Designing a nanobody against an MmcQ-like protein

How can a binder cover greasy side chains without leaving the charges beside them short of partners? That is the problem posed by this site on an MmcQ-like protein from Pseudomonadota. Its helices and loops mix leucine, valine and phenylalanine with histidines and many acidic residues, which are costly to take out of water.

The target sequence: MQLDRVKSYLLSKPEAVEVYPFDNRTAVFKVQGKMFALLTRYQAKGLLNLKCQPDHAIELRDVFEEVIPAYHMNKRHWNSVMYEGSLPDGEIECLIDHSYALVVKGMKKSIKEGLVLRHGEMAVYGSDIQER

The starting nanobody (VHH): QVQLQESGGGLVQPGGSLRLSCAASGGSLGDYAMSWVRQAPGEGREWVSSILRDGGMAFYADSVKGRFTIARDNVKNTLYLLMDSLKSDDTAVYYCAKAGRIRRVETFEHWGQGTQVTVSS

Here is the predicted structure of the unmutated complex.
Amino acid sequence: MQLDRVKSYLLSKPEAVEVYPFDNRTAVFKVQGKMFALLTRYQAKGLLNLKCQPDHAIELRDVFEEVIPAYHMNKRHWNSVMYEGSLPDGEIECLIDHSYALVVKGMKKSIKEGLVLRHGEMAVYGSDIQER
Amino acid sequence: QVQLQESGGGLVQPGGSLRLSCAASGGSLGDYAMSWVRQAPGEGREWVSSILRDGGMAFYADSVKGRFTIARDNVKNTLYLLMDSLKSDDTAVYYCAKAGRIRRVETFEHWGQGTQVTVSS
Repeated sequence: MQLDRVKSYLLSKPEAVEVYPFDNRTAVFKVQGKMFALLTRYQAKGLLNLKCQPDHAIELRDVFEEVIPAYHMNKRHWNSVMYEGSLPDGEIECLIDHSYALVVKGMKKSIKEGLVLRHGEMAVYGSDIQER
Repeated sequence: QVQLQESGGGLVQPGGSLRLSCAASGGSLGDYAMSWVRQAPGEGREWVSSILRDGGMAFYADSVKGRFTIARDNVKNTLYLLMDSLKSDDTAVYYCAKAGRIRRVETFEHWGQGTQVTVSS
């Protein structure tokens, strides 16, 4: 997946915004002020950092070669995805959707209910109902 | 060792629905990511869907996304594939297997015997 496509998909998530809180190169993607994705580079490779529950984070590293412990982030709740490799777009999108849903699920009730009211349950949580 | 047995296949018209089951014995499904794979006549094996050990995350081939749902019940030691909006291209023998690397069918183990799904008008 190319960088411009990854950014486009990240920004397609409900109320997603792109910010640069650290420098002019590290894109951070937030919903309601909470980070759900970070784009960075390491040794000329594009990395997409995504939030994940600890048990899923470990298992994802086992089942996907392109998923590694997060670079420069909490490795318990975050993975890095080598999105420029052979991992299909659909899998990368699924990992983004999971990170987004997990971040929203941790929000105050009024905030997450407002997101669902404005955008619909599918747009916010996708088919990942078991994580609610 | 885990042994897998698929069931629930059959003949259905286009637009129809089926639920496949994969019963496990000799071990717990809860220890493994699980996959569905299909093979049409004269074709190679095609990865369909995978689900993580606790059912928390699922992945789908583009050809079935939005139409098929993988699920697991670790208490009943059973894997499911709920198939909606079936098309003739979905005609195949469906297998469940212990996943290795997702999408890399050559890494899968403990294959069941398969169940036939036929979609025809």

All structures and outcomes here come from computer predictions and their comparison, not from measurement. Each round changes the baseline, meaning the best design so far, and is judged against it. Changes always belong to the binder, whose binding loops are CDR1, CDR2 and CDR3. Residues are numbered sequentially along each chain, not by an antibody scheme.

1. Q: Binder A33, in CDR1, only grazes target E59 and V63. Is A33T predicted to be an improvement or a regression in binding? A: An improvement, and it enters the baseline. T33 hydrogen-bonds to target E59 and packs against V63. Threonine probably suits this mixed spot because it offers a hydroxyl to the carboxylate and a methyl to the valine.

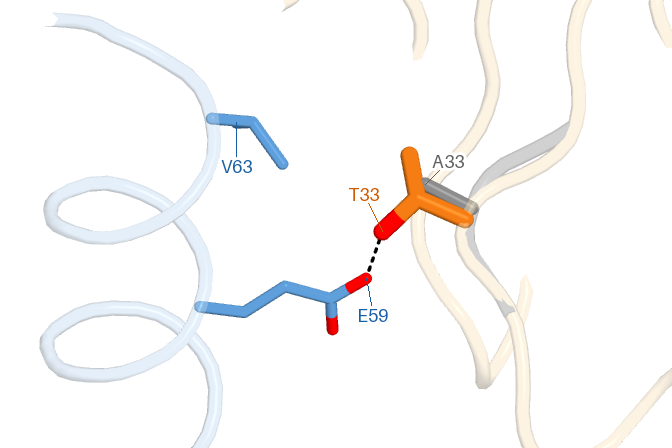
A33T beside target E59 and V63, with the old side chain gray, the new one orange and target residues blue, as in all close-ups. Only one of the repeated predictions is pictured each time, with dashes for its possible hydrogen bonds; the text follows the consensus of the predictions, so the two can differ.

2. Q: In CDR3, A99 has no lasting target contact, while R103 rests on target P88. How does predicted binding shift, if at all, with A99V+R103H? A: It shifts upward, and both changes are kept. V99 packs against target V63, while H103 retains target P88 and hydrogen-bonds to E91. Added nonpolar contact and a new polar partner could each help, but their shares cannot be separated.

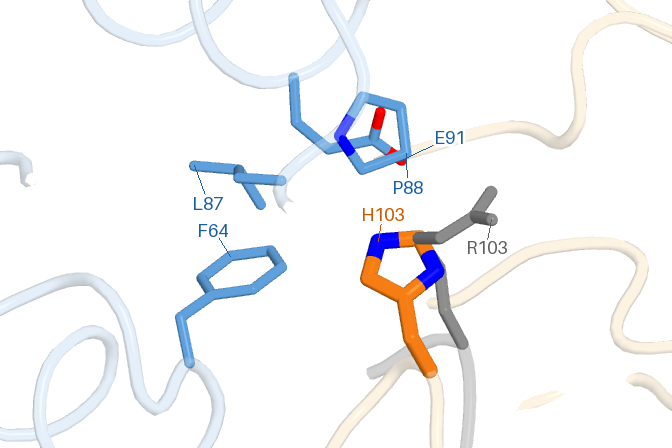
R103H with target F64, L87, P88 and E91.

3. Q: In CDR2, L52 lies against target H56, E59 and L60, and F59 against target L60, F64, E91, C94 and L95. Does L52Y+F59L reduce predicted binding? A: Yes, greatly, so the baseline stands. The variant cannot be placed reliably on the target, leaving its contacts unknown. Tyrosine may crowd one position while leucine underfills the other, but neither can be singled out.

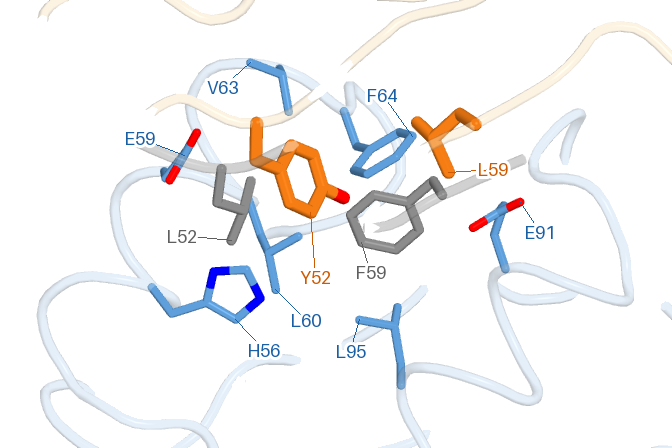
L52Y+F59L with target H56, E59, L60, V63, F64, E91 and L95.

4. Q: Binder R53 holds target E59 through a salt bridge, packing and a backbone hydrogen bond, while binder D54 touches and hydrogen-bonds to target H56. Is R53S+D54L expected to be affinity-enhancing, affinity-reducing or neutral? A: Strongly affinity-reducing in the prediction, so the pair is dropped. S53 still hydrogen-bonds to target E59, but the salt bridge is gone. L54 meets target D55 and makes a backbone hydrogen bond to H56, and binder W47 gains contact with target E91. These contacts apparently cannot replace those of the charged side chains.

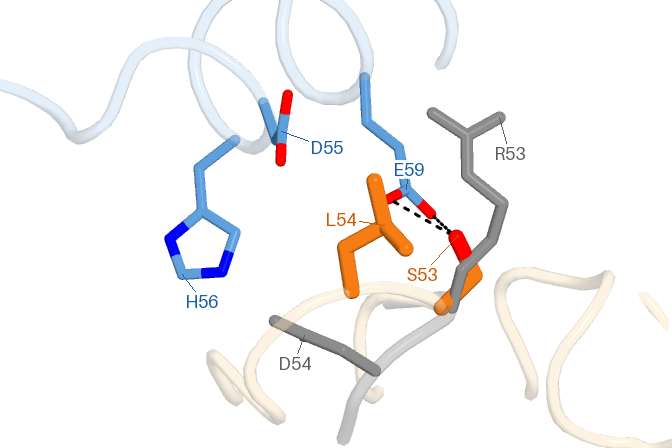
R53S+D54L with target D55, H56 and E59.

5. Q: Binder I102, in CDR3, packs against target V63 and F64, and its backbone hydrogen-bonds to that of V63. Does I102P strengthen or weaken the modelled complex? A: It weakens it greatly and is discarded. Proline keeps the packing but loses the hydrogen bond, plausibly because it has no backbone NH. Although binder W47 gains target E91, binder T33 and V99 stop packing against target V63, and R101 loses its bond to target R61. The disturbance seems to spread beyond the changed residue.

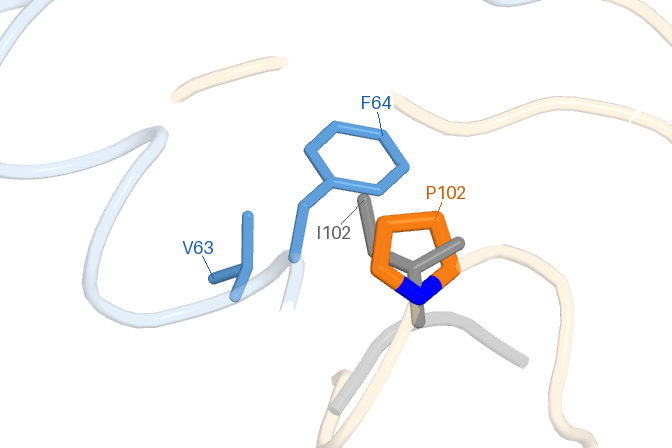
I102P with target V63 and F64.

6. Q: Binder R101 hydrogen-bonds to the backbone of target R61 and D62 and lies along D62, V63 and E65. Could you say whether R101K is favourable for predicted binding? A: It is neutral, and the baseline keeps arginine. K101 preserves the packing and the bond to target D62, though not the one to R61, while binder H103 adds packing against target E91. Another long, positive side chain appears able to do much the same job.

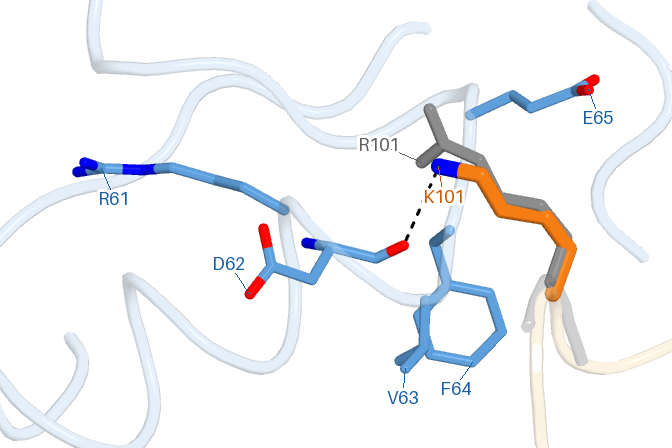
R101K with target R61, D62, V63, F64 and E65.

7. Q: Binder I102 pairs its backbone with target V63 and covers V63 and F64. Is I102S a predicted improvement or regression? A: A regression, so isoleucine stays. S102 touches target E65 instead, and binder H103 takes over the backbone bond to target V63. Binder R101 loses its hold on target R61 and D62. Without its hydrophobic anchor, the loop probably slips into a less useful position.

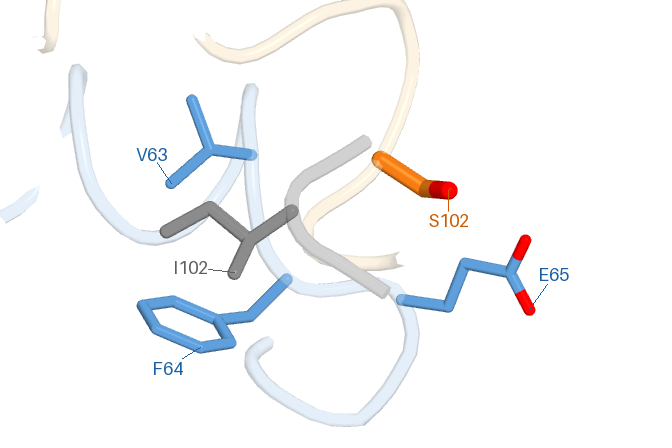
I102S with target V63, F64 and E65.

8. Q: Binder G56, in CDR2, merely brushes target H56 and D128. Which way, if any, does computed binding shift with G56K? A: It doesn't shift appreciably, and glycine is retained. K56 makes only glancing contact with target H56 and forms no salt bridge. A positive charge seems to add little without a partner, even near an acidic surface.

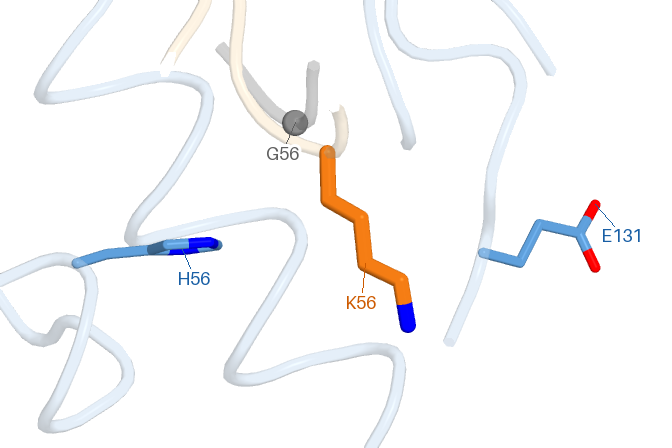
G56K with target H56 and E131.

9. Q: M57, in CDR2, contacts target H56, L60 and H98, whereas F108, in CDR3, has no consistent target contact. Does M57I+F108Y reduce predicted binding? A: No, it increases it, and both changes join the baseline. I57 packs against target H56 and H98 but no longer L60, and Y108 also lacks a steady partner. The contacts do not explain the gain, and neither change can take sole credit.

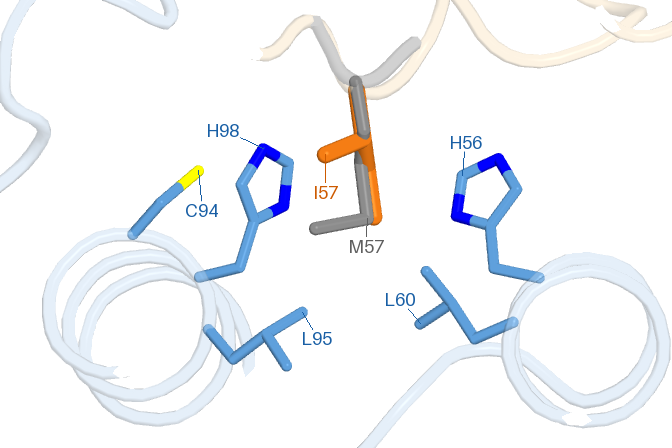
M57I with target H56, L60, C94, L95 and H98.

10. Q: Binder R53 grips target E59 with contacts that include a salt bridge, and binder G100 skims target D62 and V63. How would you classify the expected effect of R53I+G100S on affinity? A: As strongly affinity-reducing in the prediction, and neither change is kept. No dependable bound arrangement emerges. Isoleucine cannot form the salt bridge, a loss shared with round 4, but both rounds carry a second change, and here serine might also restrict CDR3.

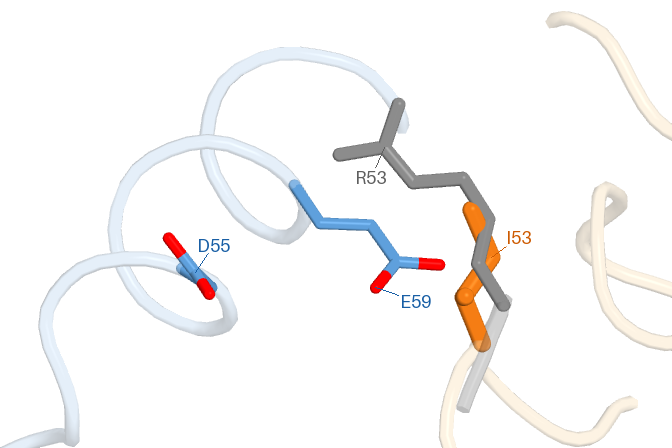
R53I with target D55 and E59.

11. Q: Binder L52 nestles against target H56, E59 and L60. Does L52F strengthen or weaken the predicted complex? A: It weakens it, so leucine remains. F52 touches the same target residues and reaches V63 as well. Touching more need not mean fitting better: the larger, rigid ring probably matches this space less well than leucine does.

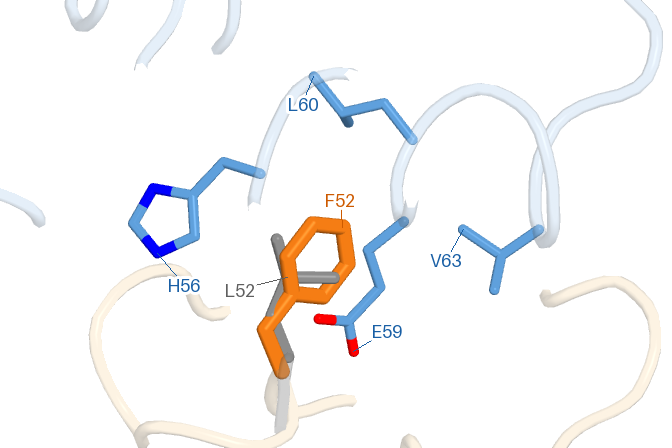
L52F with target H56, E59, L60 and V63.

12. Q: Binder R101 bonds to the backbone of target R61 and D62 and rests against V63 and E65. Is R101G a favourable change for modelled binding? A: No, it is highly unfavourable and is set aside. G101 retains only a faint contact with target V63. Since lysine is tolerated in round 6, the position seems to need a long side chain that can both pack and donate hydrogen bonds.

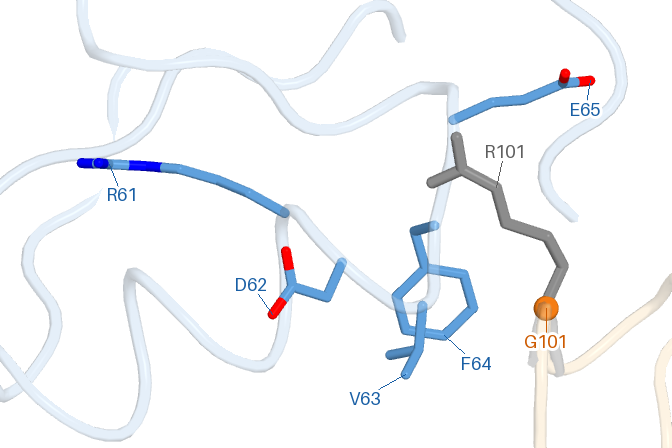
R101G with target R61, D62, V63, F64 and E65.

13. Q: L52N puts an amide where binder L52 meets target H56, E59 and L60. In predicted binding, is this an improvement or a regression? A: A large regression, leaving the baseline unchanged. The variant has no trustworthy placement from which to read contacts. Asparagine is close to leucine in size, so lost hydrophobic character is a likely cause. Together with round 11, this suggests that both shape and polarity matter here.

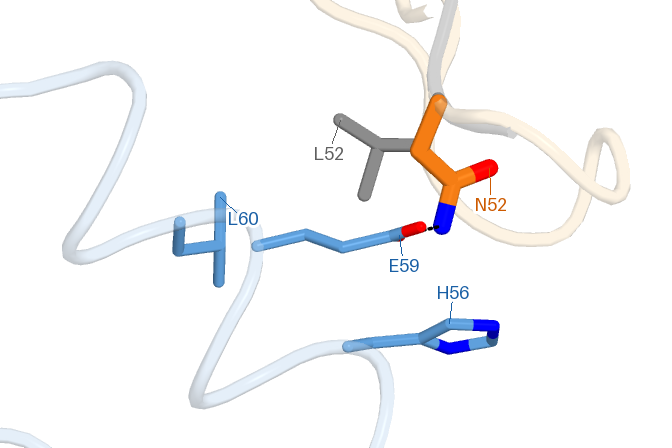
L52N with target H56, E59 and L60.

14. Q: Binder G56 now lightly touches target H56, H98, D128 and Q130, while binder F59 sits among target L60, F64, E91, C94 and L95. Could you tell me how predicted binding shifts with G56D+F59Y? A: It shifts far downward, and the pair is rejected. How the variant would sit is uncertain. Aspartate may be repelled by the acidic surface, or the tyrosine hydroxyl may intrude on a largely nonpolar patch. This round cannot tell these apart.

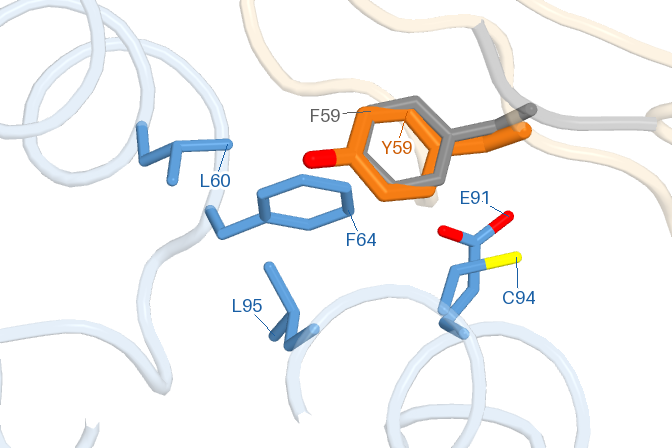
F59Y with target L60, F64, E91, C94 and L95.

15. Q: Binder A58, in CDR2, scarcely reaches target C94. Does A58R reduce computed binding? A: No, predicted binding holds, but without a gain the baseline keeps alanine. R58 forms a salt bridge with target E131, near the end of that chain. If this spot is mobile and exposed to water, the pairing may repay little more than the cost of ordering it.

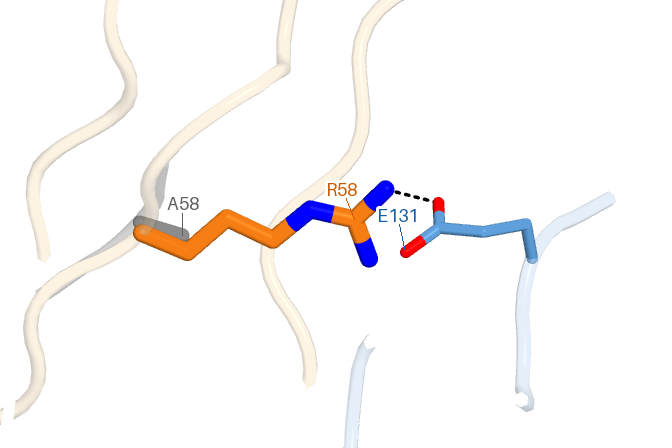
A58R with target E131.

16. Q: Binder L52 packs against target H56, E59 and L60, and binder G100 just reaches target D62 and V63. Is L52N+G100K predicted to be affinity-enhancing, affinity-reducing or neutral? A: Strongly affinity-reducing, as modelled, and it is not carried forward. No reliable complex is found. L52N alone does similar damage in round 13, so it could account for the result. Lysine does not rescue it, and its own effect remains unknown.

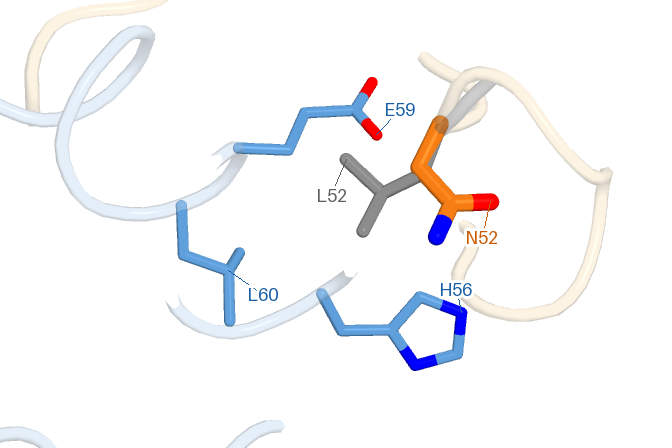
L52N, with the variant laid onto the earlier design's pose, beside target H56, E59 and L60.

17. Q: Binder I57 leans on target H56 and H98. Does I57V strengthen or weaken the modelled complex? A: It weakens it, and isoleucine is retained. V57 touches the same histidines, so no lost partner explains the drop. With one carbon fewer, valine may simply fill the space less snugly.

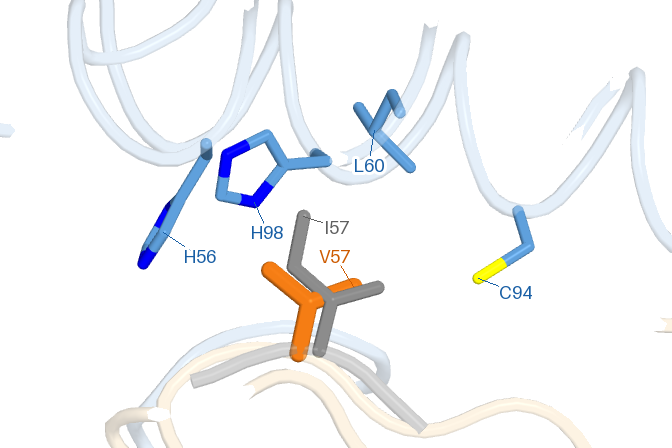
I57V with target H56, L60, C94 and H98.

The best design overall is the baseline from round 9, carrying A33T+M57I+A99V+R103H+F108Y. It is predicted to bind far better than the starting nanobody, and its interface is modelled with confidence.

Its sequence: QVQLQESGGGLVQPGGSLRLSCAASGGSLGDYTMSWVRQAPGEGREWVSSILRDGGIAFYADSVKGRFTIARDNVKNTLYLLMDSLKSDDTAVYYCAKVGRIHRVETYEHWGQGTQVTVSS

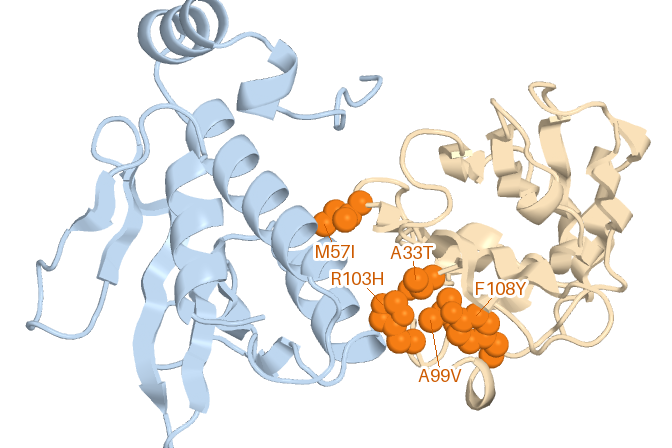
The whole final complex, with the target pale blue, the binder pale orange and the side chains that differ from the start as orange spheres.

What does this target want from a binder? The predictions favour closely fitted hydrophobic side chains. In CDR2, these are leucine at 52 against target H56, E59 and L60, isoleucine rather than valine at 57 against target H56 and H98, and probably phenylalanine at 59 on the patch around target L60, F64 and L95. In CDR3, isoleucine at 102 covers target V63 and F64 while leaving its backbone free to hydrogen-bond.

Around these, the predictions favour polar groups with definite partners: threonine at 33 for target E59, and arginine or lysine at 101 for the target backbone near D62. The best design also pairs binder R53 with target E59, D54 with target H56 and H103 with target E91, and sets V99 against target V63, although these positions, like 59, are tested only in double changes. The salt bridge from binder R104 to target E65 and the packing of framework W47 against target E91 are present but untested.

The predictions argue against an aromatic ring or a polar amide at 52, glycine at 101, and proline or serine at 102, and they suggest caution in replacing binder R53 or F59. Extra positive charge at the rim, at 56 or 58, brings no predicted benefit.